Biochemist: The target is the bacterial thiamine biosynthesis protein ThiS: MSVTIYLNQQAIELIASSSLQQLHSQLNLPAQGCVFSINGHVVPKSEWEQTMLSSGDQISLFQAIAGG

The starting nanobody, numbered sequentially along its chain, is: QVQLVETGGGLVQPGGSLRLSCTASGFTFSGYAMNWVRQAPGKGLEWLSGIEDRGGKKYYADSVKGRFTISRDNAKNTLYLQMNSLQPDDTAVYFCARIPNGPDDTDEDYWGQGTQVTVSS

Folding the sequences together gives this model.
């Protein structure tokens, strides 16, 4: 079973019941400065694991300047 | 509690200028890098600029380099974005954000509510 999501307008096929955390892991990106939004709403890092993806989700990803 | 509040948005003609402010409270502002991000109607989020905790290094997306200037006043807990030579494509909601360091960082992302900038004749 698969779902199709759109990451920065590019279609990506995922296993059904994939979370945002699983998408991040599949992309092999460091978490530092990484920001996701789904359908125009930012998803905080603490919610990535419980945020399940649906077919047609419009996801934006960018890297910001992190640190403190 | 952490708060970020953006002000300074509004309607401006093409070629105009605006200065956005972001006032921070609830954390040690001078200890964190800060960012400006925008979202145009019907588009995803676009990172614009970042500034390190002390203001020494500043970073810009290619789309705004030369037109926008990020700065901060740590004594006033305020982040700024000076926007010059504004064009209709700059129309968006502008957010300031504090982004955590990595997966093990217990700090959360913090975002303001955004301020609307509209560039139209």
């Amino acid at each position: 079973m698969s779902v199709t999501i759109y990451l920065n307008q590019q279609a990506i096929e995922l296993i059904a019941s994939s979370s945002l955390q699983q998408l991040h892991s599949q992309l092999n990106l460091p978490a530092q400065g990484c920001v996701f939004s789904i359908n125009g709403h930012v998803v905080p890092k603490s919610e990535w694991e419980q945020t399940m993806l649906s077919s047609g989700d419009q996801i934006s990803l960018f890297q910001a300047i992190a640190g403190g | 509690q952490v708060q970020l509040v953006e002000t300074g948005g509004g309607l401006v003609q093409p070629g105009g200028s605006l200065r956005l402010s972001c006032t921070a409270s609830g954390f040690t502002f001078s200890g964190y890098a800060m960012n400006w991000v925008r979202q145009a109607p019907g588009k995803g989020l676009e990172w614009l600029s970042g500034i390190e905790d002390r203001g020494g290094k500043k970073y810009y997306a290619d789309s705004v380099k030369g037109r926008f200037t990020i700065s901060r006043d740590n004594a006033k807990n305020t982040l700024y974005l000076q926007m010059n030579s504004l064009q209709p494509d700059d129309t968006a909601v502008y957010f300031c954000a504090r982004i955590p360091n990595g997966p093990d960082d217990t700090d959360e992302d913090y975002w303001g509510q955004g301020t609307q900038v509209t560039v139209s004749s």

Structural biologist: Every structure and change in binding discussed here is predicted rather than measured.

Biochemist: What do Asn35Ser in the binder's CDR1 and Asp109Ser in CDR3 do?

Structural biologist: Together they are predicted to weaken binding. Both shorten a polar side chain, and one removes a charge, but neither design docks reliably, so contacts cannot explain the loss.

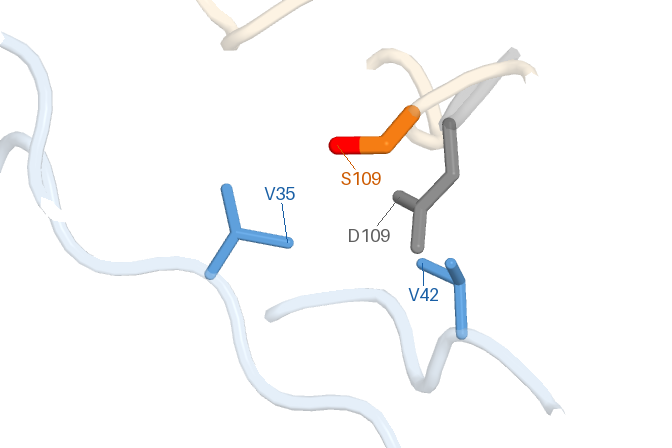
Asp109Ser near target Val35 and Val42, old binder overlaid on the new pose, with the old side chain gray, the new orange and target residues blue. Here and below, any dashes link polar atoms that lie close in one sampled model; only those that persist from model to model count as bonds in the text.

Biochemist: And Asn101Asp with Asp105Pro, both in CDR3?

Structural biologist: Predicted binding is essentially unchanged, so the starting design remains the parent. A pose does emerge, with Asp101 against target Ala66 and Gly67, and Pro105 grazing target Ser46.

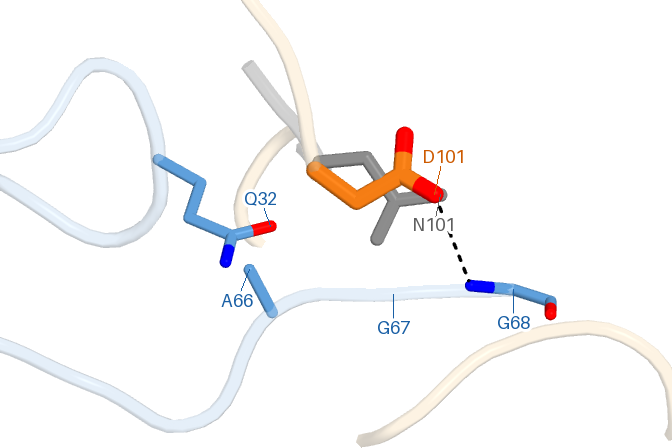
Asn101Asp with target Gln32, Ala66, Gly67 and Gly68.

Biochemist: What about Gly50Val in CDR2 with Pro103Trp in CDR3?

Structural biologist: That pair underperforms in silico. Both add hydrophobic bulk, but without a dependable pose the cause is unclear.

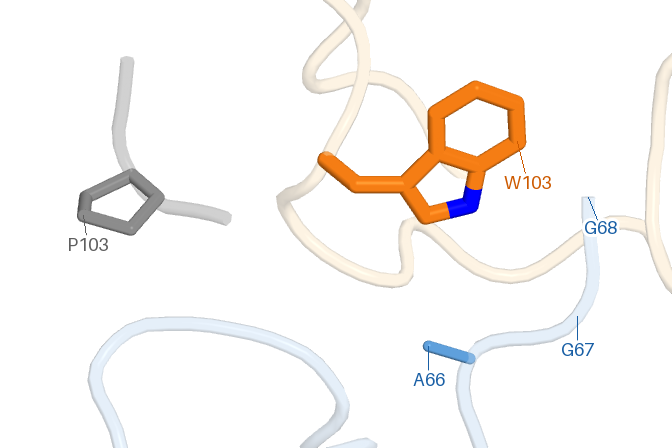
Pro103Trp near target Ala66 to Gly68, old binder overlaid on the new pose.

Biochemist: And Tyr32His alone, in CDR1?

Structural biologist: It makes no real difference to predicted binding. One aromatic ring replaces another, and the binder's placement stays uncertain.

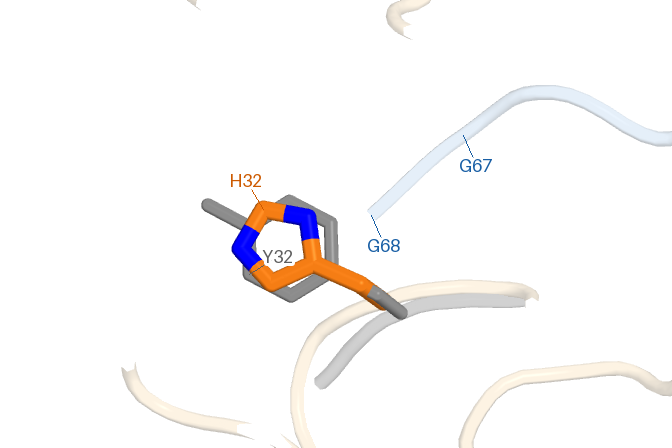
Tyr32His with target Gly67 and Gly68.

Biochemist: How do Asn35Val and Asn101Ser fare?

Structural biologist: They give a poorer predicted binder. Two amides capable of hydrogen bonding disappear, though no trustworthy pose shows whether that matters.

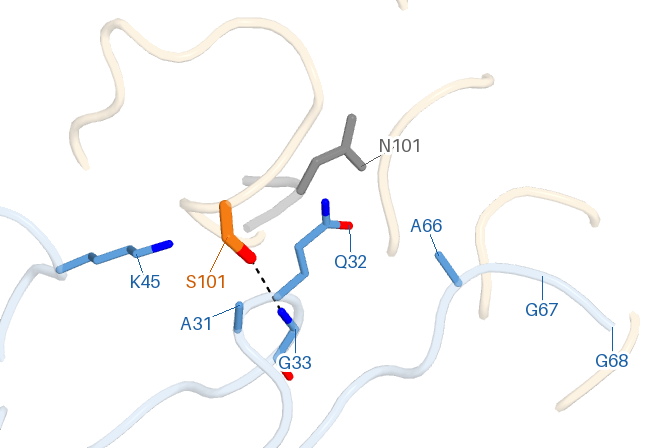
Asn101Ser with target residues including Gln32, Lys45 and Gly67.

Biochemist: What does Pro100Ala do in CDR3?

Structural biologist: It is predicted to strengthen binding, and this variant becomes the parent. The binder now has a defined pose, with Ala100 only brushing target Gly33, Lys45, Ala66 and Gly67. Such light contact suggests the benefit comes from the backbone: removing proline's ring may let the loop settle against the target.

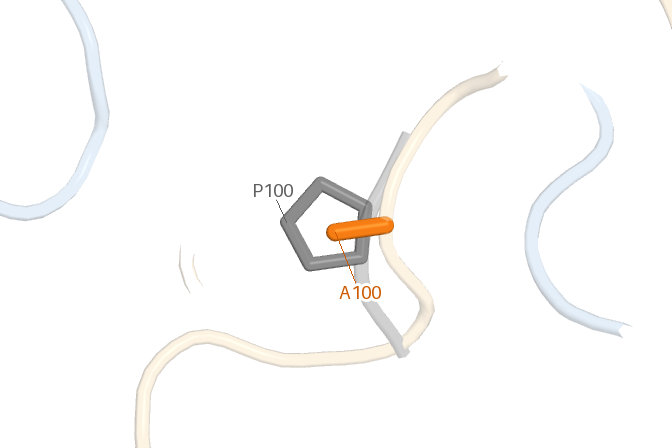
The Pro100Ala substitution in close-up.

Biochemist: How about Glu52Tyr in CDR2 with Asn101Lys?

Structural biologist: Predicted binding stays level, and the parent stands. Tyr52 rests on target Ile65, where glutamate has no lasting contact. The parent's Asn101 hydrogen bonds to target Gln32 and lies against it and Gly67; Lys101 instead bonds backbone to backbone with target Gln32 and Gly33, and lies against Ala66 and Gly67. These new contacts bring no net gain.

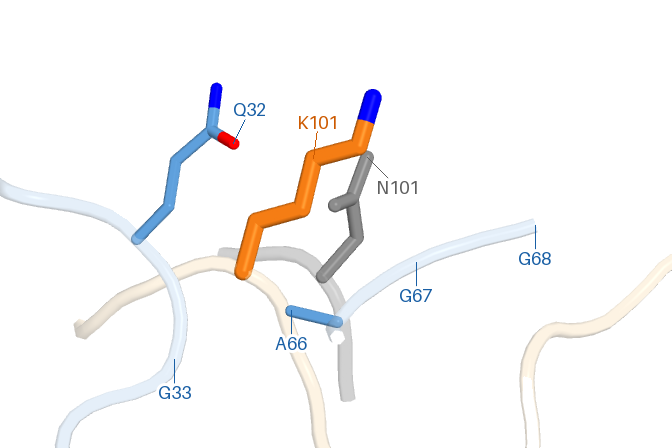
Asn101Lys with target Gln32, Gly33 and Ala66 to Gly68.

Biochemist: And Gly50Trp with Asp107Trp in CDR3?

Structural biologist: They are expected to hurt binding badly. In the parent, Gly50 just reaches target Ile65 and Asp107 has no steady partner; the variant has no reliable pose. A large indole may not fit beside Ile65, though either substitution could be responsible.

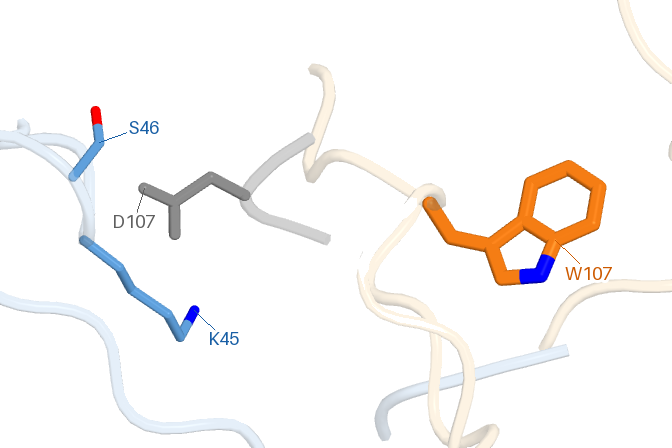
Asp107Trp near target Lys45 and Ser46, overlaid on the parent's pose.

Biochemist: What about Gly50Tyr with Asn101Val?

Structural biologist: Predicted binding is sharply reduced, and the docking becomes uncertain. Valine cannot offer asparagine's side-chain hydrogen bonding to target Gln32, but lysine's apparent acceptance at 101 makes crowding at 50 the likelier explanation.

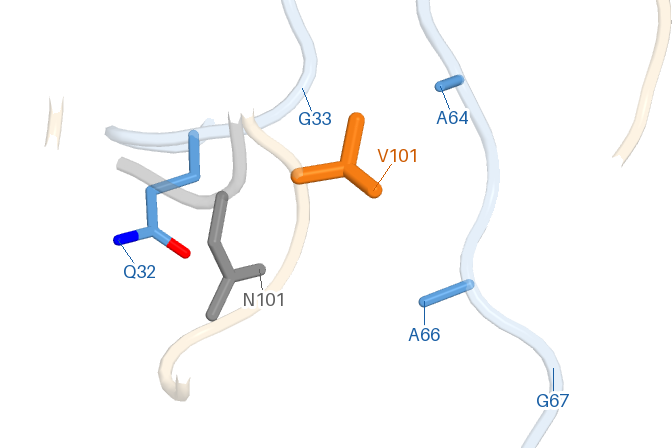
Asn101Val with target residues including Gln32, Gly33 and Gly67.

Biochemist: And Gly31Ala in CDR1 with Asp107Asn?

Structural biologist: The variant matches the parent in silico and is set aside. Either residue at 31 skims target Gly67 and Gly68, and neither at 107 holds a contact, so the added methyl and lost charge seem peripheral.

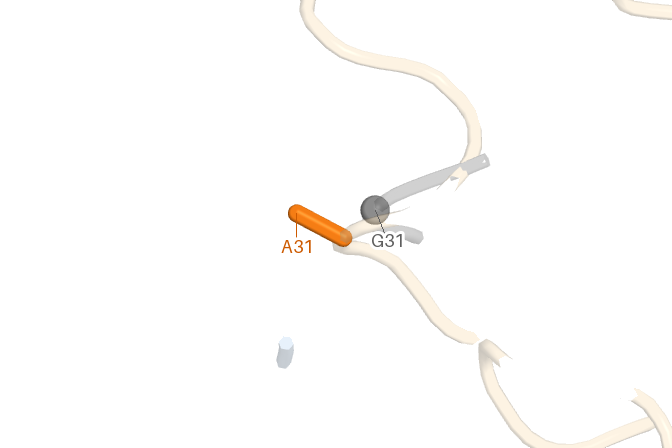
The Gly31Ala substitution in close-up.

Biochemist: What happens with Tyr32Gln?

Structural biologist: Predicted binding is about the same, so tyrosine stays. Its ring lies against target Gly68, whereas glutamine only grazes Gly67 and Gly68. That packing apparently contributes little.

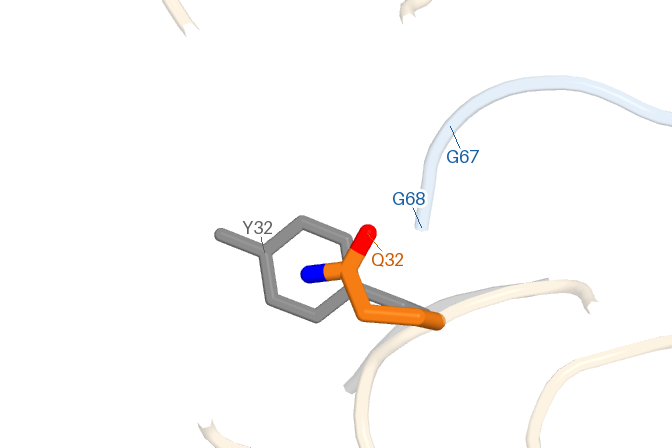
Tyr32Gln with target Gly67 and Gly68.

Biochemist: And next door, Ala33Ser?

Structural biologist: It is neutral in silico and is not kept. Both residues sit against target Ile65 and share a backbone hydrogen bond with target Gly67, which needs no help from a hydroxyl.

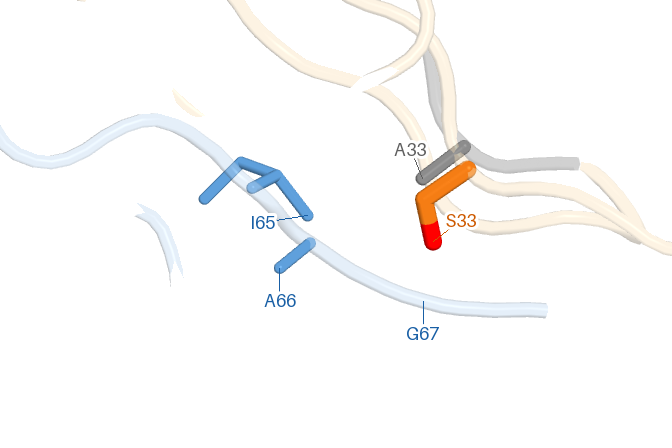
Ala33Ser with target Ile65, Ala66 and Gly67.

Biochemist: How does the step combining Asn101Gly and Gly102Ser in CDR3 go?

Structural biologist: It outperforms the parent in silico, and both substitutions carry forward. Gly101 gives up asparagine's packing against target Gln32 and Gly67 but hydrogen bonds to Gln32 through its backbone. Position 102 has no stable contact before or after. Shifting the flexible glycine may suit the loop's shape, though the contacts alone do not explain the gain.

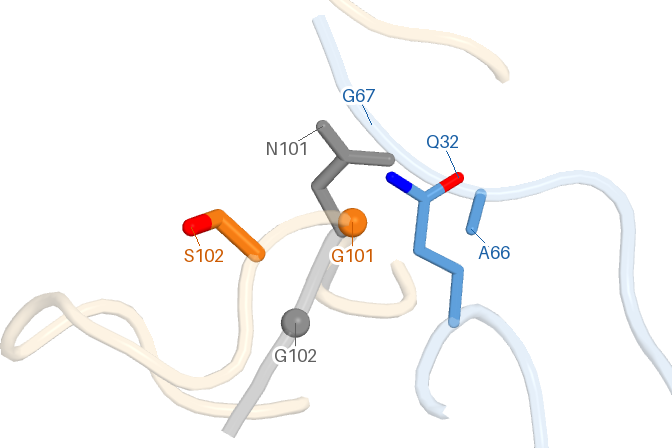
Asn101Gly and Gly102Ser with target Gln32, Ala66 and Gly67.

Biochemist: What about Ala33Arg with Asn35Pro?

Structural biologist: That is a far poorer predicted binder, with no credible pose. In the parent, Ala33 contacts target Ile65 and Gly67, while Asn35 nestles against target Ala64 and Ile65 and hydrogen bonds to the latter's backbone. Arginine may be too large here, and proline cannot donate a hydrogen bond and may distort the strand.

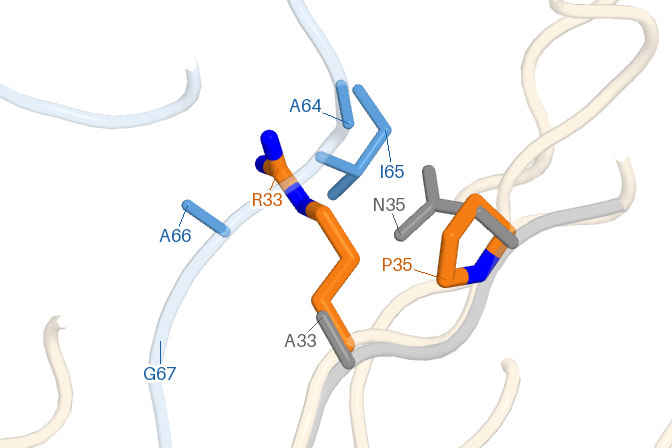
Ala33Arg and Asn35Pro near target Ala64 to Gly67, overlaid on the parent's pose.

Biochemist: And Tyr32Gln together with Ile99Met in CDR3?

Structural biologist: Predicted binding is reduced. Gln32 again makes only glancing contact. Ile99 fits against target Gly33, Val35 and Ala64 and bonds backbone to backbone with Gly67; methionine keeps Val35 and Ala64 and adds Ala66, but loses Gly33 and that bond. The salt bridge from binder Asp109 to target Lys45 also goes. Since Tyr32Gln alone is neutral in an earlier parent, suspicion falls on the unbranched methionine.

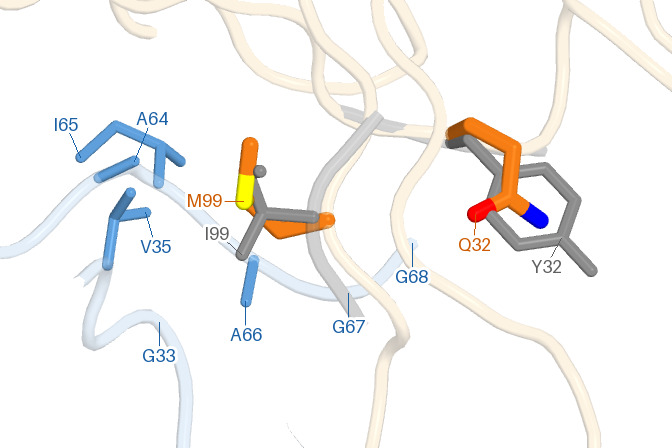
Ile99Met and Tyr32Gln with target Gly33, Val35 and Ala64 to Gly68.

Biochemist: How about Ile99Trp with Glu108His, also in CDR3?

Structural biologist: They are predicted to weaken binding greatly, leaving no dependable pose. The parent's Glu108 merely brushes target Ser46, so the likelier problem is tryptophan overfilling isoleucine's place beside target Val35 and Ala64.

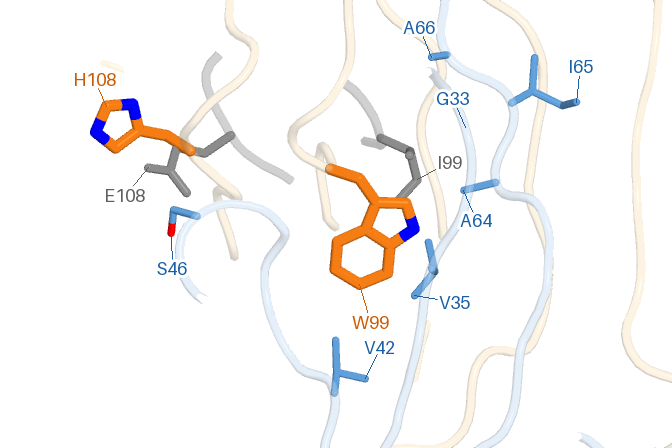
Ile99Trp and Glu108His with target residues including Val35, Ser46 and Ala64.

Biochemist: And Ile99Trp with Tyr59Leu in CDR2?

Structural biologist: This pair also underperforms severely in silico, and its placement is unresolved. Leucine removes a ring that rests on target Ile65, which may contribute, but Trp99 is common to both steps.

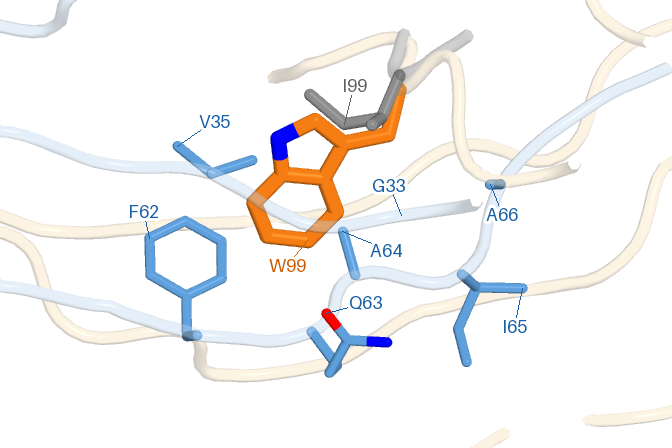
Ile99Trp near target Gly33, Val35 and Phe62 to Ala66, overlaid on the parent's pose.

Biochemist: What do Gly50Lys and Tyr59Ile do?

Structural biologist: Predicted binding falls steeply, and no convincing pose remains. Both original residues touch target Ile65, glycine only lightly. Lysine would bring bulk and charge to that hydrophobic spot, although losing the tyrosine ring may also matter.

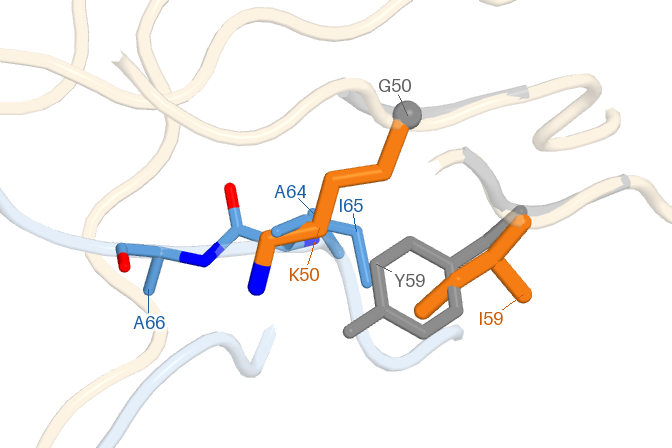
Tyr59Ile and Gly50Lys near target Ala64 to Ala66, overlaid on the parent's pose.

Biochemist: And Gly55Thr in CDR2 with Asp105Pro?

Structural biologist: Predicted binding is improved, and both are kept. Position 55 has no steady contact either way, but Pro105 settles against target Ser46, where aspartate has no lasting partner. The backbones of binder Ser102, Asp104 and Asp107 now hydrogen bond to target Lys45, while Asp109's salt bridge to it and Gly101's bond to target Gln32 are lost. Proline may shape the loop around the lysine. Still, Asp105Pro is neutral alongside Asn101Asp in the starting design, and Thr55 may contribute.

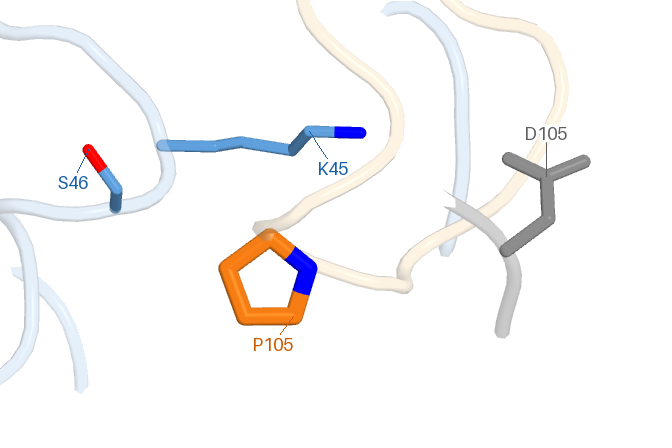
Asp105Pro near target Lys45 and Ser46, old binder overlaid on the new pose.

Biochemist: Which design is best overall?

Structural biologist: The one carrying Gly55Thr, Pro100Ala, Asn101Gly, Gly102Ser and Asp105Pro. It is a far better predicted binder than the start, with an interface modelled at moderate confidence: QVQLVETGGGLVQPGGSLRLSCTASGFTFSGYAMNWVRQAPGKGLEWLSGIEDRTGKKYYADSVKGRFTISRDNAKNTLYLQMNSLQPDDTAVYFCARIAGSPDPTDEDYWGQGTQVTVSS

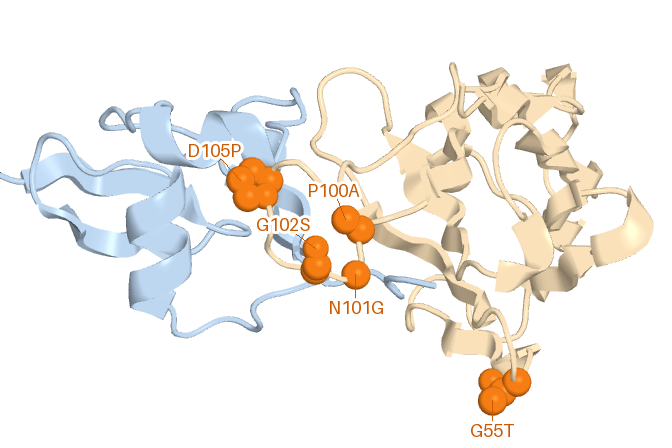
The final complex, target pale blue and binder pale orange, with side chains that differ from the start as orange spheres.

Biochemist: So what does this target want from a binder?

Structural biologist: The predictions favor hydrophobic packing and backbone hydrogen bonds along its C-terminal tail. Binder Ala33, Asn35, Trp47 and Tyr59 surround target Ile65, while Ala33, Asn35 and Ile99 bond to the tail's backbone. In the binder's framework, Val37, Leu45 and Trp47 cover target Phe62, Trp111 meets target Val35 and Val42, and Gln39 bonds to the backbone of target Gly40, though no step tests these.

They also favor a small residue at binder position 33, asparagine at 35, glycine at 50 and isoleucine at 99, with some latitude at 31 and 32. CDR3 does best with alanine, glycine and serine at 100 to 102 and proline at 105, presenting its backbone to target Lys45. They argue against proline at 100, bulk at 50, methionine or tryptophan at 99, arginine at 33, and replacing Asn35 or Tyr59, although all but the first of these warnings rest on paired substitutions.